The target was a HypC/HybG/HupF family hydrogenase formation chaperone from a Hydrogenedentes bacterium.

Target sequence: MCLAIPGKVIQIDESDPTLRMAKVQFAGVIKEISLALTPEVTEGMYVLVHAGMAINAVDEEEAERILEEFEEADMNMEIPPEEPSA

Starting antibody Fv, numbered sequentially along each chain: VH: EVQLQQSGPELEKPGASVKISCMASGYTFIGHYMNWVKQSNGKSLEWIGNIDPRPDKVRYNQKFKDKATLTVDKSSSTAYMQLKSLTSEDSAVYYCARTDQERLLSWVMDYWGQGTSVTVSS VL: DIVMTQSPATLSVTPGDRVSLSCRASQSIRRGLHWYQQKSHESPRLLIKYATESVIPSRFSGSGSGSDFTLSINSVEPEDVGVYYCQNNKISNNTFGSGTKLEIK

Predicted structure:
């Protein structure tokens, strides 16, 4: 089981139907995340993110539980690297 | 800078409804939940509920579920709270307050509006 | 539901005193406790988040975890007069304490 970080999908770019990208909010930052593996995801949903990609959709209760487990374990959450400037 | 500007004071009669606005600026509106809080005559603060600015999800304190309705207008970055069937017990100052963005599912209220006084006369 | 209990209700102090304000949760909330200051005729202001994280470098510090929490003011100044509220961070229960009023003798 890999470590994945919950994020909230705030905007989805549908301009390329073969490569859906989303702006996903993490702890104080917004990153672009691929939705290629999660076609069911819509704006406002929570997703688990690993390596710049959403791997699962989760509900708010599960996302909260995961975040509380990270906080309780005093672990540094891996936040996706900042996107390169254009 | 982050600002939450609330609508002005309201004076209403029992049984009426009122809609309070909270206009947000200086941040990405859809990235933060908006909370509403009641304060009666300097008494403790009561959380009414919050709303995700994408208006698919609202949470209410059960005490206020049948009293308050929370909505947003994303195009104007404005949150609204409607209070219905007003009674004298609804007389209070009402605040909007955004969550901070540091952690997901945080209910910390880092910026507050100036408050809106609602007075329900007998 | 979680009940937040603050004590004392009123605390009268002399400028320069080190003071402590107590907040207790009826069940464990881990570190999910926040502190606010409200001065007369003002909106509440966030001071401490998640029990210990100071928002502004200041004379205020927070401590505790689980169910017992403390807000400490290192050296009270007259501008610190106001009411201090604690708040729990449970997703289904956002609950404020009744407040501690800080006043100068």
């Amino acid at each position: 089981m890999c470590l994945a970080i919950p994020g909230k999908v705030i905007q989805i770019d549908e301009s390329d139907p073969t490569l859906r990208m989303a702006k996903v909010q993490f702890a104080g930052v917004i990153k672009e995340i691929s939705l290629a593996l999660t076609p069911e995801v819509t704006e406002g949903m929570y997703v688990l993110v690993h390596a710049g990609m959403a791997i699962n959709a989760v509900d708010e209760e599960e996302a909260e539980r995961i975040l509380e487990e990270f906080e309780e374990a005093d672990m540094n959450m891996e936040i996706p690297p900042e996107e390169p400037s254009a | 800078e982050v600002q939450l500007q609330q609508s002005g004071p309201e004076l209403e009669k029992p049984g009426a409804s009122v809609k309070i606005s909270c206009m947000a600026s200086g941040y990405t509106f859809i990235g933060h939940y908006m909370n509403w809080v009641k304060q009666s005559n300097g008494k403790s603060l009561e959380w009414i509920g919050n709303i995700d600015p994408r208006p698919d999800k609202v949470r209410y304190n059960q005490k206020f579920k049948d009293k308050a309705t929370l909505t947003v207008d994303k195009s104007s970055s404005t949150a609204y709270m409607q209070l219905k069937s007003l009674t004298s017990e609804d007389s209070a100052v009402y605040y909007c307050a955004r969550t901070d963005q540091e952690r997901l599912l945080s209910w910390v209220m880092d910026y507050w509006g100036q408050g809106t006084s609602v007075t329900v006369s007998s | 539901d979680i009940v937040m209990t603050q004590s004392p209700a009123t605390l009268s102090v002399t400028p320069g005193d080190r003071v402590s304000l107590s907040c207790r949760a009826s069940q464990s909330i881990r570190r999910g406790l926040h502190w606010y200051q409200q001065k007369s005729h003002e909106s509440p202001r966030l001071l401490i988040k998640y029990a210990t994280e100071s928002v502004i470098p200041s004379r205020f510090s927070g401590s505790g975890s689980g169910s017992d929490f403390t807000l400490s003011i290192n050296s009270v100044e007259p501008e610190d007069v106001g009411v201090y509220y604690c708040q729990n961070n449970k997703i289904s229960n956002n609950t404020f304490g009744s407040g501690t009023k800080l006043e100068i003798k």

All structures and effects on binding described here were computed predictions, plausible perhaps, but never measured.

The first mutant was heavy-chain Glu102Met, in CDR-H3, where the glutamate only grazed target Ala27 and Gly28. It was predicted to bind about as well as the starting design, which remained the reference. Methionine grazed the same loop, so this position probably contributed little with either side chain.

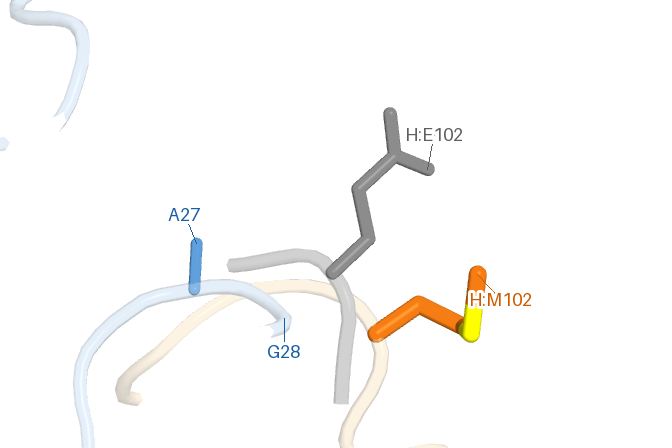
Heavy-chain Glu102Met beside target Ala27 and Gly28, with the old side chain gray, the new one orange and target residues blue. Throughout, dashed lines are the polar contacts of just the one model drawn; the description keeps to bonds found in a majority of the models.

Light-chain Arg31Tyr replaced a CDR-L1 arginine that hardly reached target Glu71. Predicted affinity turned out essentially unchanged, and the reference stood. Tyrosine found no stable contact, and the arginine had apparently offered little to lose.

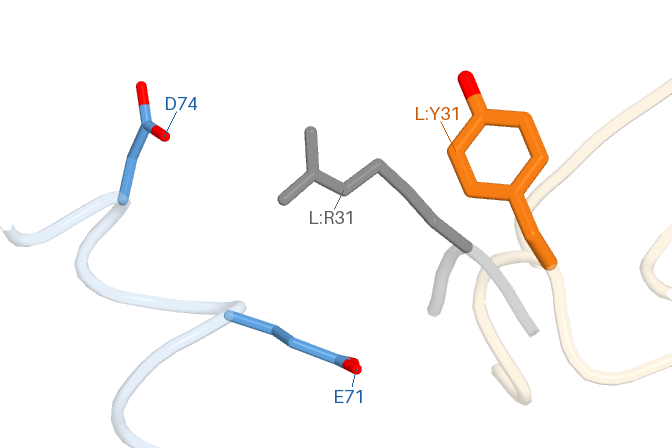
Light-chain Arg31Tyr with target Glu71 and Asp74.

Heavy-chain Leu104His altered a CDR-H3 leucine resting against target Gly7, Gln25 and Leu67. The mutant was modelled as a looser binder than the reference and was dropped. It could not be placed reliably on the target, but a polar ring plausibly suited this spot between strands and helix less well than an aliphatic side chain.

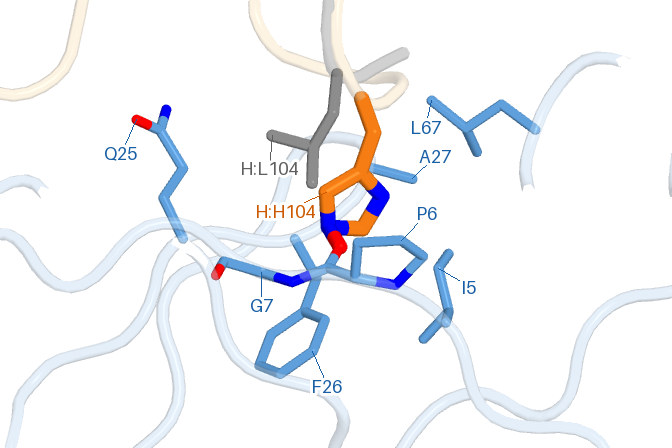
Heavy-chain Leu104His among target residues including Pro6, Gly7, Gln25 and Leu67.

Heavy-chain Arg54Leu removed a CDR-H2 salt bridge to target Glu43. This binder was expected to hold the target more tightly, and it became the reference. Leu54 lay against target Ile10, Glu43 and Gly44 and made a backbone hydrogen bond to Lys8. Elsewhere, heavy-chain Leu104 reached target Tyr46, and heavy-chain Trp107 hydrogen-bonded to target Glu64. Covering nonpolar surface was probably worth more than the lost charge pair.

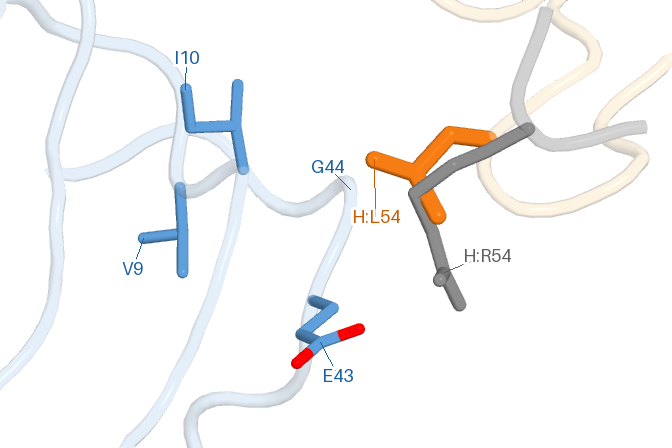
Heavy-chain Arg54Leu with target Val9, Ile10, Glu43 and Gly44.

Heavy-chain Asp52Asn neutralized a CDR-H2 aspartate that paired with target Lys8 while sitting near the like charge of target Glu60. Predicted affinity moved sharply downward, so aspartate stayed. No dependable pose emerged. Because asparagine is nearly the same size, the result suggested that the salt bridge mattered much more than any repulsion.

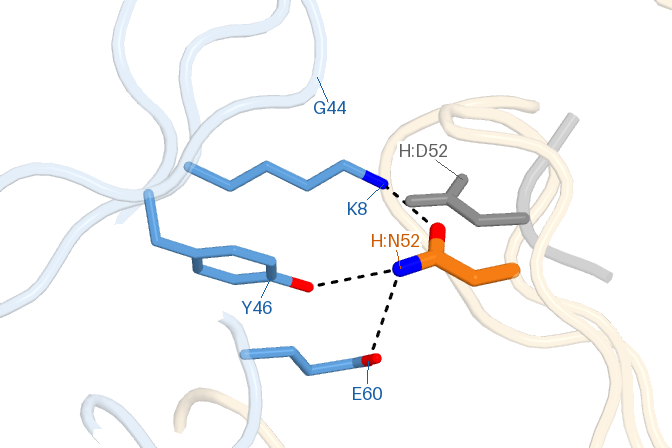
Heavy-chain Asp52Asn with target Lys8, Gly44, Tyr46 and Glu60.

Heavy-chain Asp52Glu kept the charge facing target Lys8 but added a methylene. It was predicted to bind far worse than the reference and was discarded. Its placement was also uncertain. Charge alone was evidently insufficient: the carboxylate probably needed aspartate's short reach to meet the lysine without crowding its neighbors.

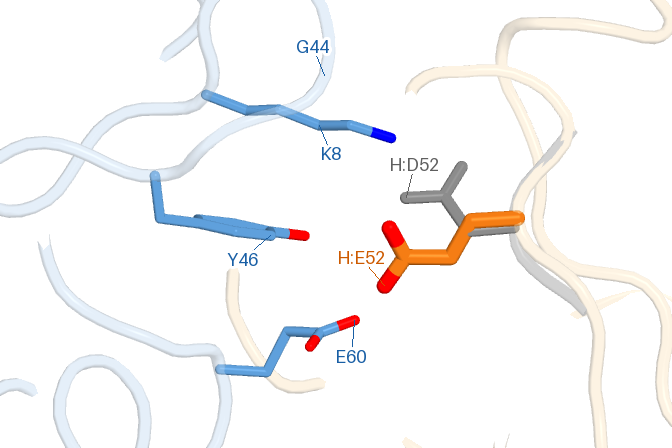
Heavy-chain Asp52Glu laid onto the earlier design's pose, with target Lys8, Gly44, Tyr46 and Glu60.

Heavy-chain Leu105Trp/light-chain Ile91Arg changed CDR-H3 and CDR-L3 together. The leucine had nestled against target Tyr46 and helix residues Glu60, Ala63, Glu64 and Leu67, while the isoleucine touched target Glu60 and Glu64. Computed affinity turned out much lower, and neither mutation was kept. The complex could not be modelled with confidence. Tryptophan may have been too bulky for the site, but its effect could not be separated from the arginine's.

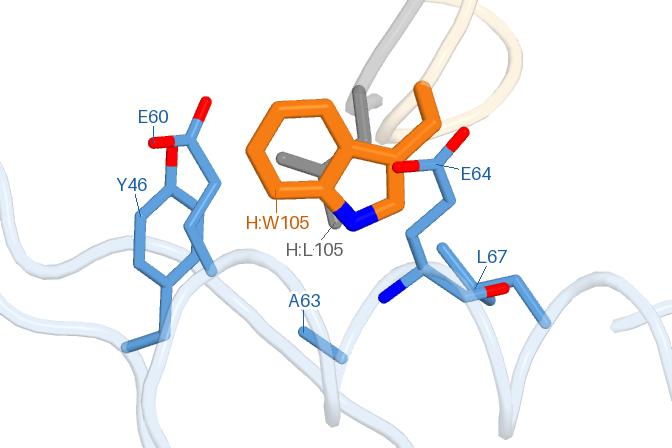
Heavy-chain Leu105Trp with target Tyr46, Glu60, Ala63, Glu64 and Leu67.

Heavy-chain Leu104Val shortened the leucine that now contacted target Pro6, Gly7, Tyr46 and Leu67. The prediction was for looser binding, leaving the reference in place. No trustworthy pose was obtained. Valine is nonpolar too, so this result and the histidine's together suggested a need for leucine's reach as well as its hydrophobicity.

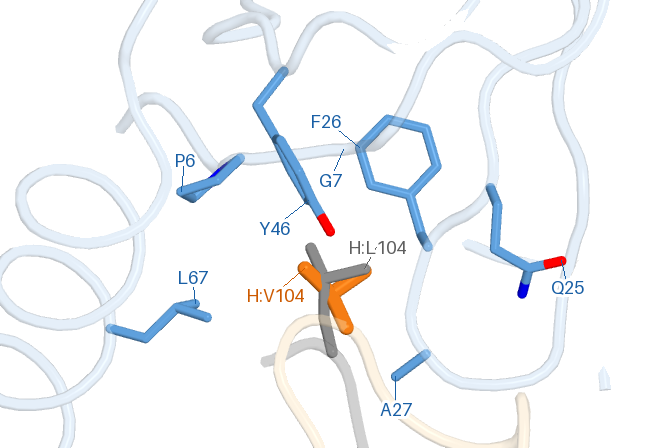
Heavy-chain Leu104Val among target residues including Pro6, Gly7, Tyr46 and Leu67.

Light-chain Arg30Leu replaced a CDR-L1 arginine that touched target Glu72 and hydrogen-bonded to the backbone of target Glu68. The mutant was expected to bind more strongly and became the reference, with heavy-chain Leu54 retained. Leu30 lay along the target helix against Glu68, Glu71, Glu72 and Met75. Light-chain Arg31 gained contacts with target Glu71 and Met75, and heavy-chain Gln101 hydrogen-bonded to target Gln25, although heavy-chain Arg103 lost its salt bridge to target Glu71. Despite the helix's acidity, its methionine and glutamate methylenes probably offered leucine a good nonpolar surface.

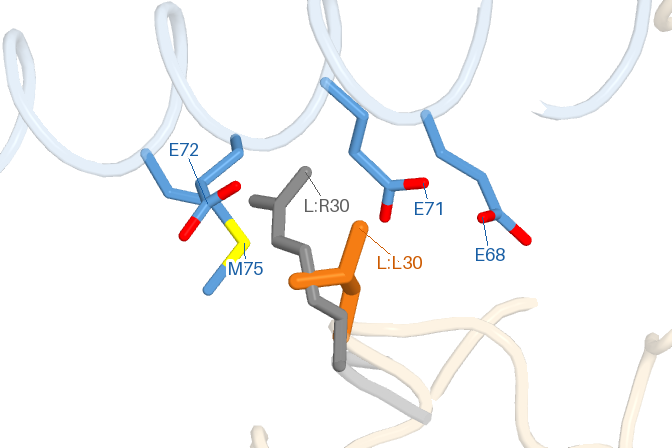
Light-chain Arg30Leu with target Glu68, Glu71, Glu72 and Met75.

Light-chain Ile91Leu altered a residue that leaned on target Glu60 and Glu64, with a backbone hydrogen bond to the latter. Predicted affinity hardly moved, and isoleucine was retained. Leucine held no lasting contact, and salt bridges from heavy-chain Arg59 to target Glu61 and light-chain Arg31 to target Glu78 disappeared. The contacts did not explain why this cost so little.

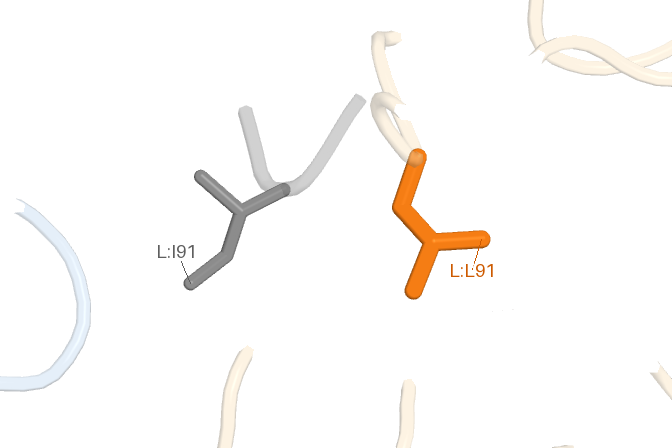
Light-chain Ile91Leu, with the old binder laid onto the new pose and no target residue near enough to draw.

Light-chain Arg31Tyr/Ile91Val revisited two positions. Arg31 now touched target Met75, paired with Glu78 and made a backbone hydrogen bond to Glu71, while Ile91 met target Glu60 and Glu64. The pair was predicted to bind worse than the reference and was set aside. Tyrosine contacted target Glu71 and Met75 but lacked the salt bridge, and valine held only target Glu64. Arg31 may have gained importance since it was first mutated, though valine could also have been responsible.

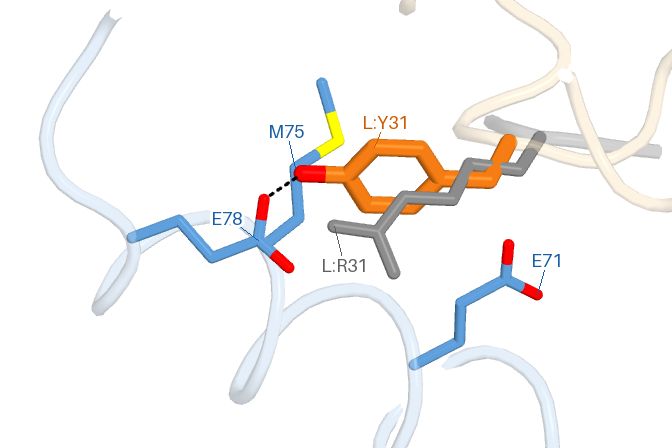
Light-chain Arg31Tyr with target Glu71, Met75 and Glu78.

Heavy-chain Arg59His exchanged a CDR-H2 arginine that formed salt bridges with target Glu60 and Glu61. Modelled affinity came out about the same, and the reference was kept. Histidine rested on target Glu60, light-chain Lys90 reached target Glu68, and heavy-chain Gln101 lost its hydrogen bond to target Gln25. The arginine's salt bridges thus appeared replaceable.

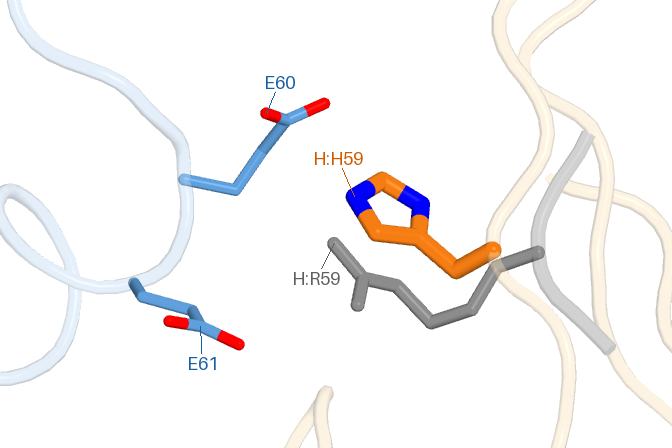
Heavy-chain Arg59His with target Glu60 and Glu61.

Heavy-chain Leu105Gly removed the side chain lying against target Tyr46, Glu60, Ala63, Glu64 and Leu67. Binding was computed to be far looser than the reference's, and leucine stayed. The mutant had no well-defined pose. Glycine probably left a gap against the helix and may also have made CDR-H3 more flexible.

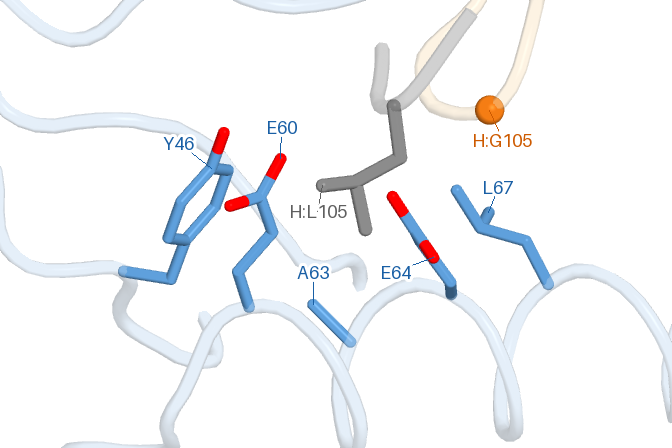
Heavy-chain Leu105Gly with target Tyr46, Glu60, Ala63, Glu64 and Leu67.

Heavy-chain Gly31Leu/Tyr33Lys changed CDR-H1, where the glycine had no consistent partner and the tyrosine hydrogen-bonded to target Tyr46 and Glu60. The mutant was expected to bind more tightly, and both mutations entered the reference. Leu31 settled against target Ile10, and Lys33 formed a salt bridge with target Glu60. The added nonpolar contact, the charge pair or both could have helped, since neither was tested alone.

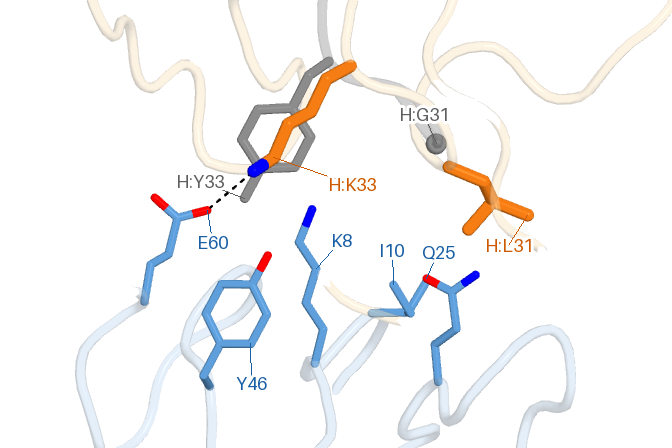
Heavy-chain Gly31Leu/Tyr33Lys with target Lys8, Ile10, Gln25, Tyr46 and Glu60.

Heavy-chain Leu104Ile/Leu105Ser altered adjacent leucines, the first touching target Pro6, Gly7, Tyr46 and Leu67, the second target Tyr46, Glu60, Ala63 and Glu64. Predicted affinity moved downward, and the reference stood. Isoleucine preserved its predecessor's contacts, whereas serine reached only target Glu64. New salt bridges from heavy-chain Lys57 and Arg59 did not make up the difference. Lost packing at position 105 seemed the likelier cause, although neither mutation was isolated.

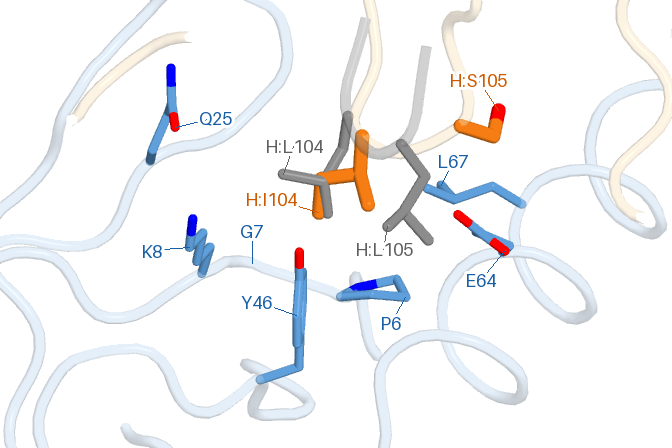
Heavy-chain Leu104Ile/Leu105Ser among target residues including Pro6, Gly7, Tyr46, Glu64 and Leu67.

The best design combined heavy-chain Gly31Leu/Tyr33Lys/Arg54Leu with light-chain Arg30Leu. It was predicted to bind far better than the starting antibody, with a confidently modelled interface.

Final sequence: VH: EVQLQQSGPELEKPGASVKISCMASGYTFILHKMNWVKQSNGKSLEWIGNIDPLPDKVRYNQKFKDKATLTVDKSSSTAYMQLKSLTSEDSAVYYCARTDQERLLSWVMDYWGQGTSVTVSS VL: DIVMTQSPATLSVTPGDRVSLSCRASQSILRGLHWYQQKSHESPRLLIKYATESVIPSRFSGSGSGSDFTLSINSVEPEDVGVYYCQNNKISNNTFGSGTKLEIK

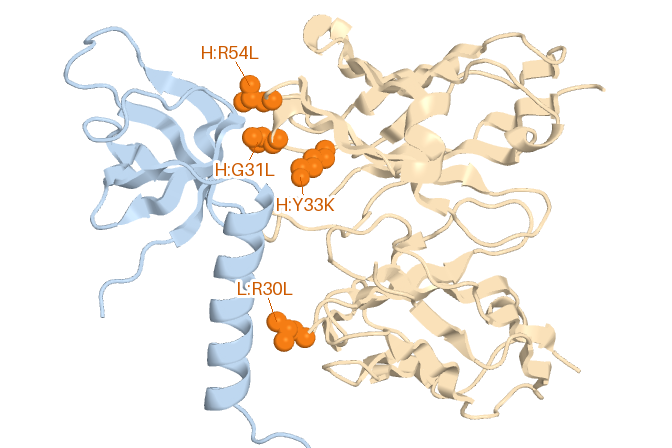
The whole final complex, with the target pale blue, the binder pale orange and side chains that differ from the start as orange spheres.

Overall, the predictions favored an interface built on heavy-chain Leu104 and Leu105, covering the target surface around Tyr46 and the neighboring helix, and on heavy-chain Asp52, presenting a short acidic side chain to target Lys8. They preferred leucine to arginine at heavy-chain 54, near target Ile10, and at light-chain 30, near target Met75, even though both sites adjoined glutamates. They also favored heavy-chain Leu31 and Lys33 as a pair, facing target Ile10 and Glu60. Heavy-chain 59 and 102 and light-chain 91 each tolerated a single substitution without benefit. The predictions argued against neutralizing or lengthening heavy-chain Asp52, against making either central leucine smaller or polar, and against the combinations heavy-chain Leu105Trp/light-chain Ile91Arg and light-chain Arg31Tyr/Ile91Val.